# Minibinder variants against a Bacteroides aminoglycoside N(3)-acetyltransferase

The target is an aminoglycoside N(3)-acetyltransferase from Bacteroides, and the sequence shown may be one domain of it.

Target sequence: MITFDSLRNDLKMLGVSSGDLLFLRISYKAIGRVEGGPKTFVDALLDVVGKEGTIVVTAFPSRYSSFMRFFYKYNLSNKLISKTGAISNIVLSNPNVSVSAHPTLPFAVIGAKAQELIEHKDNDSFSNYDILKKMLSMNGKCLRIGGEPFDGTTHIALTDFLKKMGYYQVRESSGRYYYNSKNKKIWYDKLPSLFCPQGFFNFYQKKLKDSIIVSSGYVGEGEAVITDMSTSYKIEKEQLFKNSYALFCDDPDCIWCRVSYSYSDLSYFNYINIQLKQLFKKRSKKALKNIYKVLLLIFFGKKCQ

The site is mostly helical and hydrophobic. It spans target residues Phe269 to Phe300, includes the basic Arg283, Lys285 and Lys289, and extends to a patch around Phe67. The binder has 65 residues and three helices.

Starting binder: MDDKEFKKFVKELEKAFEIAKENGLPKHGPKFLLAMKLEFEDDNDFSDEQIIKRLKLMIKFMSEL

This is the structural model for those sequences.
């Protein structure tokens, strides 16, 4: 059984310090069997960062079907339950939590910097991942335990690159209504661009990890790293401007890389023809799904940056 | 569906996309958009039968008009 004290010591040995500002990417399952469950881990982390420290997690809610989104009230029909893991839900249940106002991409924050990070004036527009963007100027770090690497800075760097080049990604719309602080019903339909997980993992291994890892070790049974967010952002941005395809994978079936960007290497029709040839050779659930997904882009897609 | 029927379906799908490539997509009103939303969920966990049904509906709308 992994204890509070052993977790606290593991975090300190990893290099988590009093006053740290941490974006958390944590697989609780990777940590192992913890006495008291994921709450014990969150309590240990809060103890190590102390009263001057701050922790940040994603708190993205569940999606509704496209049709039902027109009939459900986001704030009333949707208890805020994060789809991003057990740790996020523990943070959300903490009595000291602050949650950002973003209608579809809320973040949960505990700590000294919480009010500064979640600040949003009623007449301001929403920017995706703006919490993480603020962390870049505040010496923010990412604590990752287990799982595949994900770095919210990648999305920020990608957005900046797309805007500078006049590029875009086409994504299926998943907008929804929300109610603002004055109970006014507002439609929100501004989606962030996505990078390919396989493409990002290859990029991370080849270009990022040696330059952004501040420390590595174990937390419980979980392999853990601390990465520097501003360094990651700078390298990601530089590499994207040097090579527009830096985040693309080699999978010929990847819709994100092959067709969804304005500078992708296949047109919708060329991609569909490739999938049809595979269906003609044999019945392939993958090829059927890929054709269906491209149809969703054709009929419901919107340009995103 | 057997292999013969499936290959016929794939040929129909190919023809519908070639027509759309040459002529553009057919203009459709709110009835078409509602029908597509009712059949096309955000959920990507559809069975093969559900995907084929939706593609057959798509062929109809892309080929008619």
């Amino acid at each position: 059984m992994i204890t509070f004290d052993s977790l606290r010591n593991d975090l300190k040995m990893l290099g988590v310090s009093s006053g740290d500002l941490l974006f958390l990417r944590i697989s609780y399952k990777a940590i192992g069997r913890v006495e008291g469950g994921p709450k014990t881990f969150v309590d240990a982390l809060l103890d190590v960062v102390g009263k001057e420290g701050t922790i940040v997690v994603t708190a993205f809610p569940s999606r509704y079907s496209s049709f039902m989104r027109f009939f459900y009230k986001y704030n009333l029909s949707n208890k805020l339950i994060s789809k991003t893991g057990a740790i996020s839900n523990i943070v959300l249940s903490n009595p000291n939590v602050s949650v950002s106002a973003h209608p579809t991409l809320p973040f949960a924050v505990i700590g000294a910097k919480a009010q500064e990070l979640i600040e949003h004036k009623d007449n301001d527009s929403f920017s995706n991942y703006d919490i993480l963007k603020k962390m870049l100027s505040m010496n923010g770090k990412c604590l990752r335990i287990g799982g595949e690497p994900f770095d919210g800075t990648t999305h920020i760097a990608l957005t900046d690159f797309l805007k500078k080049m006049g590029y875009y990604q086409v994504r299926e719309s998943s907008g929804r209504y929300y109610y603002n602080s004055k109970n006014k019903k507002i439609w929100y339909d501004k989606l962030p661009s996505l990078f390919c997980p396989q493409g990002f993992f290859n990029f991370y291994q080849k270009k990022l990890k040696d330059s952004i890892i501040v420390s590595s070790g174990y937390v419980g049974e979980g392999e853990a790293v601390i990465t520097d967010m501003s360094t990651s952002y700078k390298i990601e941005k530089e590499q994207l401007f040097k090579n527009s395809y830096a985040l693309f994978c080699d999978d010929p079936d990847c819709i994100w890389c092959r067709v969804s960007y304005s500078y992708s290497d296949l047109s919708y029709f060329n991609y569909i023809n490739i999938q049809l040839k595979q269906l003609f050779k044999k019945r392939s659930k993958k090829a059927l799904k890929n054709i269906y997904k491209v149809l969703l882009l054709i009929f419901f897609g919107k340009k995103c940056q | 569906m057997d292999d013969k029927e499936f290959k016929k379906f794939v040929k129909e799908l190919e023809k519908a996309f070639e027509i759309a490539k040459e002529n553009g997509l057919p203009k459709h009103g709110p009835k078409f958009l509602l029908a597509m939303k009712l059949e096309f969920e955000d959920d990507n966990d559809f069975s093969d039968e559900q995907i084929i049904k939706r593609l057959k509906l798509m062929i109809k709308f892309m080929s008619e008009l």

All structures and outcomes here are model predictions rather than experimental results. Each variant is made from, and compared with, the parent sequence, meaning the best design up to that point.

## The loop after helix 2 and the flanking helices

The first variant is p.Val10Ala/p.Asp42Glu/p.Leu55Met. In the binder, Val10 of helix 1 rests against target Leu279 and Phe280, and loop residue Asp42 lies near the like charge of target Glu172. Leu55 of helix 3 grazes target Leu288, Ile291, Tyr292 and Leu295. This variant is predicted to engage the target far less strongly than the parent sequence does, and it is dropped. It has no reliable placement on the target. Lost packing at position 10 may contribute, but no single mutation can be blamed.

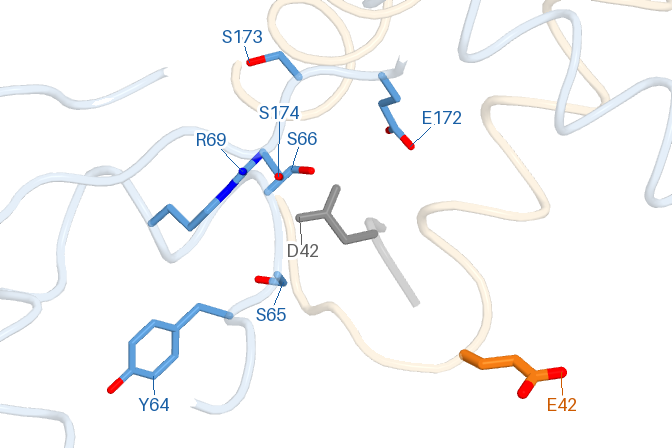
The p.Asp42Glu site, overlaid on the parent pose, with the old side chain gray, the new one orange, and target residues including Arg69 and Glu172 blue. These views use one predicted model apiece and draw its polar contacts as dashes; some don't hold up in repeat predictions, and the text doesn't count them.

The p.Phe40Ala mutation removes a ring from the same loop, where it contacts target Tyr292 and Leu296. The mutation boosts predicted affinity and enters the parent sequence. Ala40 only brushes target Met68, but the binder shifts: its Glu14 gains contact with target Phe280, Phe32 with target Phe67, and Ala35 with target Phe300. Removing the ring probably lets the helices settle more favorably.

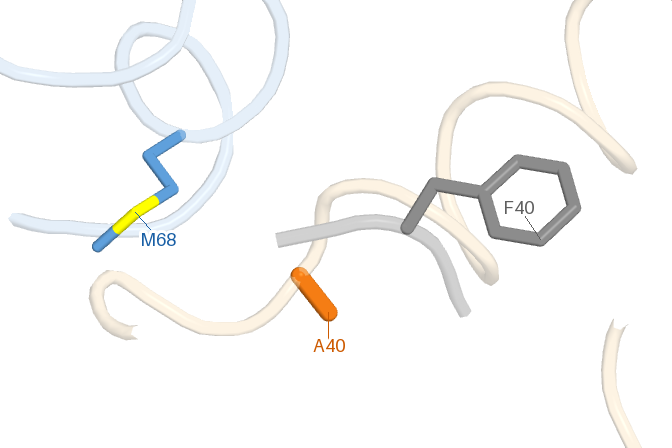
The p.Phe40Ala site beside target Met68, with the old binder overlaid on the new pose.

## The hydrophobic face of helix 1

Binder Leu13 sits against target Leu276 and Ile291, and p.Leu13Met gives it a longer, unbranched side chain. If this mutation is made, binding is predicted to be far poorer, so leucine stays. No dependable complex emerges, which suggests that hydrophobicity alone is insufficient here.

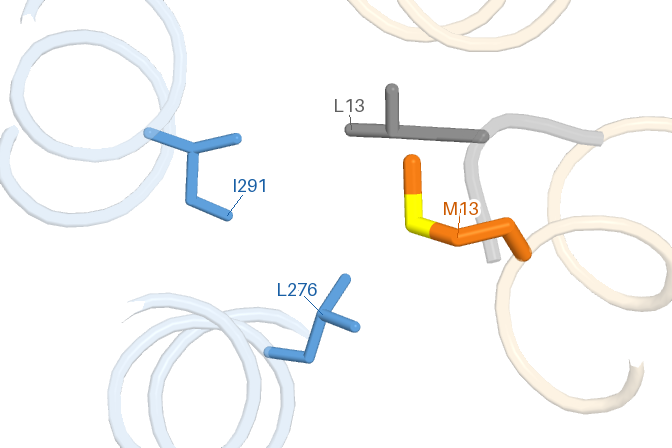
The p.Leu13Met site with target Leu276 and Ile291.

The p.Phe6Gln mutation puts a polar amide in place of a ring that lies against target Leu279 and Arg283. The binder is expected to bind much worse as a result, and Phe6 is retained. The variant's position on the target is uncertain. Glutamine probably cannot replace the broad nonpolar surface that the ring offers to the leucine and the arginine's aliphatic stem.

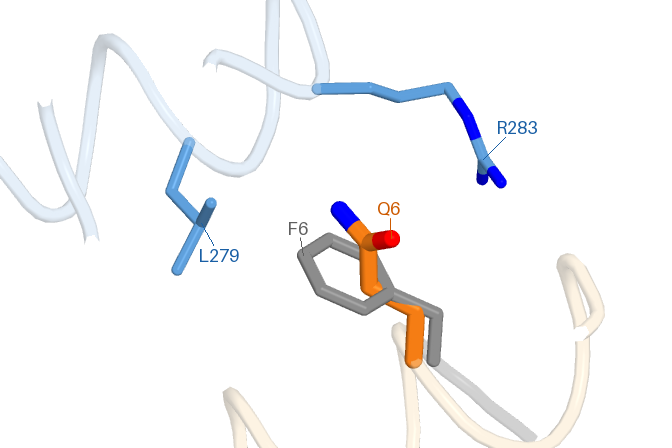
The p.Phe6Gln site with target Leu279 and Arg283.

With p.Leu13Trp, a large indole replaces the binder leucine that touches target Leu276 and Ile291. Incorporating it is predicted to reduce affinity sharply, and the parent sequence stands. There is no trustworthy bound arrangement to inspect. Together with the methionine result, this points to a space suited to leucine's size and branching.

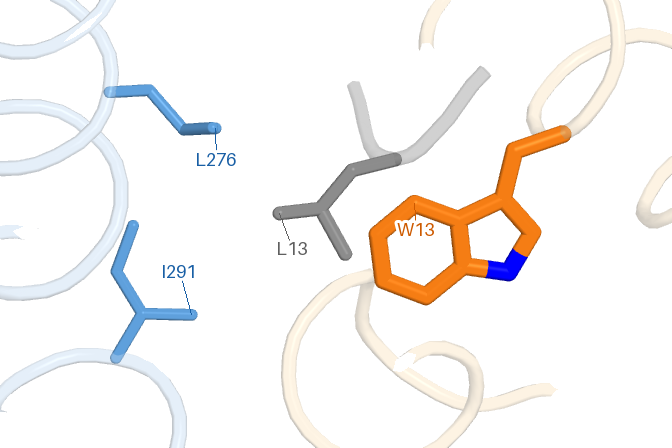
The p.Leu13Trp site, overlaid on the parent pose, with target Leu276 and Ile291.

## Charged residues of helix 3

Binder Arg54 both hydrogen-bonds to and leans on target Tyr292, and p.Arg54Tyr makes it aromatic. This variant is modelled as engaging the target far less strongly than the parent sequence, and it is set aside. It finds no well-defined pose, perhaps because a long, rigid ring cannot fit where the flexible arginine does.

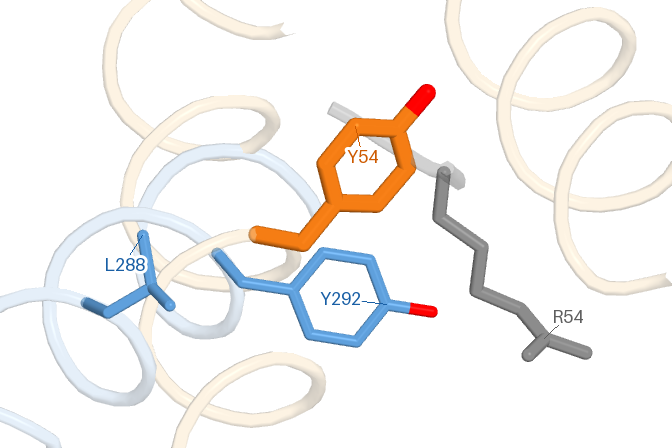
The p.Arg54Tyr site, overlaid on the parent pose, with target Leu288 and Tyr292.

The p.Asp48Glu mutation adds a methylene to an acidic side chain that touches target Lys285. It raises computed affinity and is carried forward. Glu48 forms a salt bridge with target Arg283 and contacts target Leu288. Binder Ile51 picks up target Lys285, while binder Phe32 leaves target Phe67. The extra reach probably brings the carboxylate within pairing distance of the arginine.

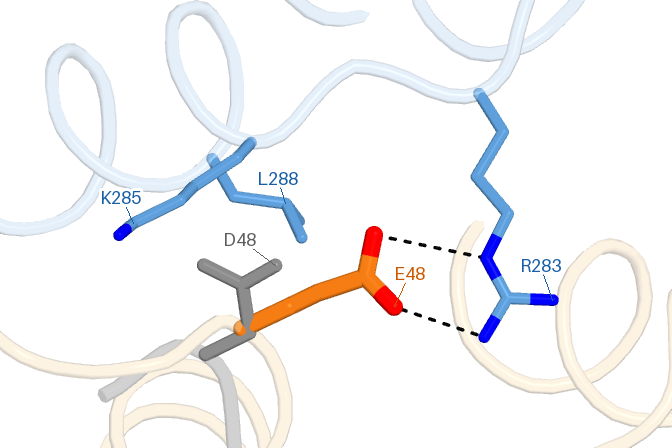
The p.Asp48Glu site with target Arg283, Lys285 and Leu288.

## Around target Phe269, Phe67 and Phe300

The next variant is p.Phe17Val/p.Leu38Lys/p.Glu39His. Binder Phe17, in helix 1, contacts target Phe269, Ile272, Ile291 and Leu295. In helix 2, Leu38 skims target Tyr292, and Glu39 skims target Ser65 and Phe67. If these mutations are made, binding is expected to be better, and all three join the parent sequence.

Val17 keeps target Phe269 and Ile272, while Lys38 and His39 make no persistent target contact. Binder His28 and Phe32 gain target Phe300, and binder Leu33 gains target Phe67. Less bulk at position 17 or a more polar exposed face on helix 2 could help, but their contributions cannot be separated.

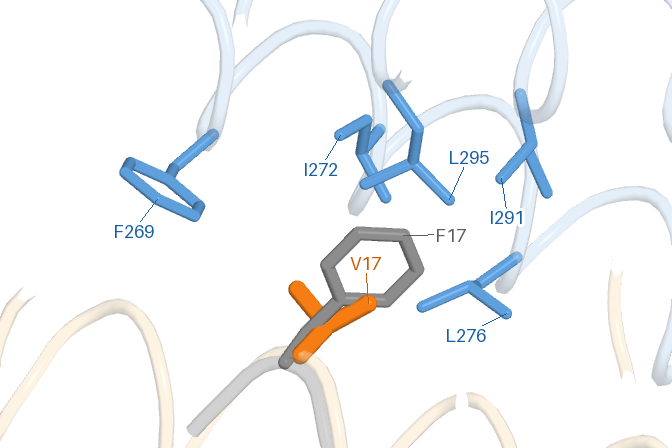
The p.Phe17Val site with target Phe269, Ile272, Leu276, Ile291 and Leu295.

The p.Lys21Glu mutation reverses the charge of a helix 1 residue lying on target Phe269. The binder is predicted to bind about as well as before, and Lys21 stays. Glu21 still touches that ring, joined by binder Ala20, while binder Leu33 and Met36 lose target Phe67. The contact at position 21 probably depends more on side-chain carbons than on charge.

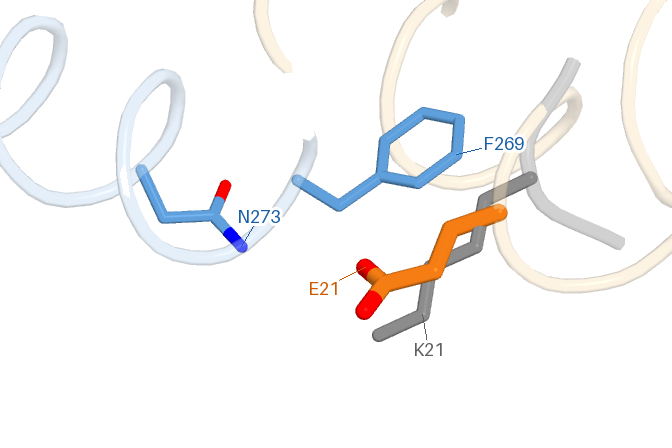
The p.Lys21Glu site with target Phe269 and Asn273.

In helix 2, p.Leu34Pro replaces a leucine in marginal contact with target Phe71. Incorporating it leaves modelled affinity about the same, and it is not kept. Pro34 sits against Phe71, but binder His28 loses its packing with target Phe300, and binder Phe32 loses target Phe299 and Phe300. The local gain may offset these losses.

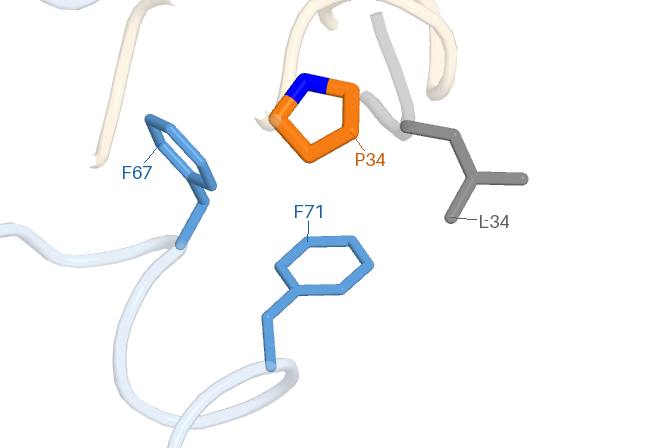
The p.Leu34Pro site with target Phe67 and Phe71.

The p.His28Lys mutation alters a loop residue that hydrogen-bonds to the backbone of target Phe299 and nestles against target Phe299 and Phe300. The variant is predicted to engage the target about as strongly as the parent sequence, which is retained. Lys28 preserves the hydrogen bond and the Phe300 contact, so either donor seems adequate. Binder Leu33 and Lys37 reach target Phe71 and Tyr72 respectively, and binder His39 hydrogen-bonds to target Tyr292, with no evident net benefit.

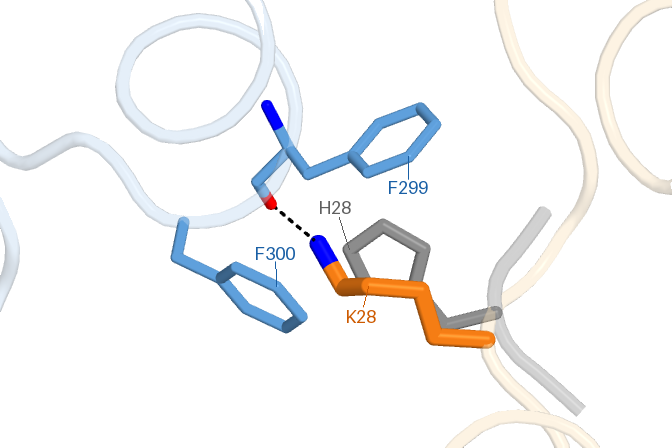
The p.His28Lys site with target Phe299 and Phe300.

## Helix 3 opposite target Tyr292

Binder Leu55 now rests on target Leu288 and Tyr292, and p.Leu55Tyr introduces a phenol ring there. The mutation severely compromises predicted affinity and is discarded. The binder cannot be placed with any certainty, possibly because tyrosine is too bulky or polar for this space. Methionine here also appears in a much poorer variant, although alongside other mutations.

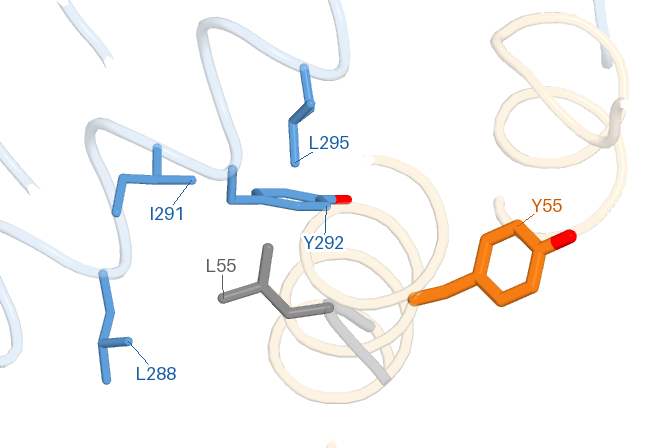
The p.Leu55Tyr site, overlaid on the parent pose, with target Leu288, Ile291, Tyr292 and Leu295.

The p.Arg54Ala mutation truncates the side chain that hydrogen-bonds to and lies along target Tyr292. If it is made, binding is expected to be far poorer, so arginine remains. No convincing complex results, and a methyl group is probably too short to maintain the contact.

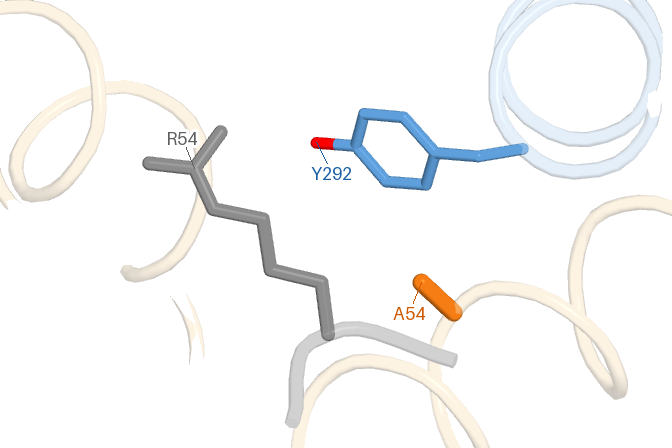
The p.Arg54Ala site, overlaid on the parent pose, with target Tyr292.

With p.Arg54His, an imidazole replaces that same arginine against target Tyr292. The binder is predicted to bind much as before, and the parent sequence is unchanged. His54 keeps the packing without the hydrogen bond, suggesting that the bond is dispensable. Histidine may fit where alanine is too small and tyrosine too large, though the contacts alone do not establish this.

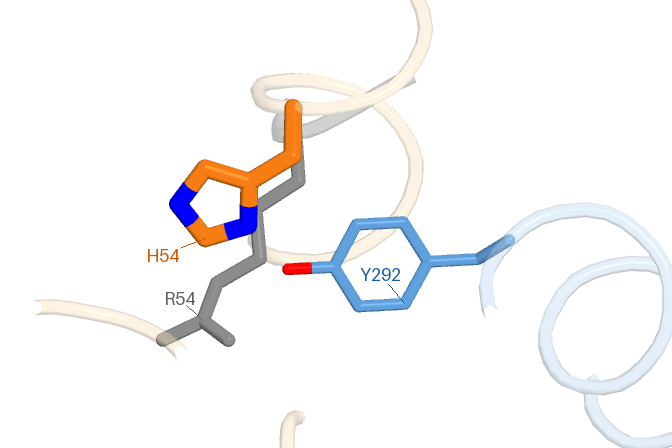
The p.Arg54His site with target Tyr292.

## The whole interface

The best design carries p.Phe17Val/p.Leu38Lys/p.Glu39His/p.Phe40Ala/p.Asp48Glu. It is predicted to bind far better than the starting binder, and its interface is modelled with confidence.

Final binder: MDDKEFKKFVKELEKAVEIAKENGLPKHGPKFLLAMKKHAEDDNDFSEEQIIKRLKLMIKFMSEL

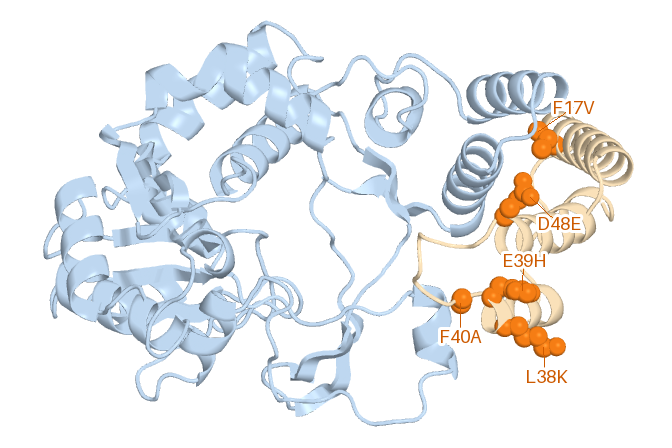
The final complex, with the target pale blue, the binder pale orange, and side chains that differ from the start as orange spheres.

The predictions favor a closely fitted hydrophobic face with a few polar contacts. On binder helix 1, they favor Phe6 against target Leu279 and Arg283, and Leu13 against target Leu276 and Ile291. On helix 3, they favor Leu55 against target Leu288 and Tyr292, arginine or histidine at position 54, and glutamate at 48 to reach target Arg283. Binder Met58 and Met62 also cover target Leu295 and Phe299, but are untested.

More bulk is not always preferred: alanine outperforms phenylalanine at binder position 40, and valine serves at 17 in combination with Lys38 and His39. Positions 21, 28 and 34 tolerate the one replacement tried at each. The predictions argue against glutamine at 6, methionine or tryptophan at 13, alanine or tyrosine at 54, and tyrosine at 55.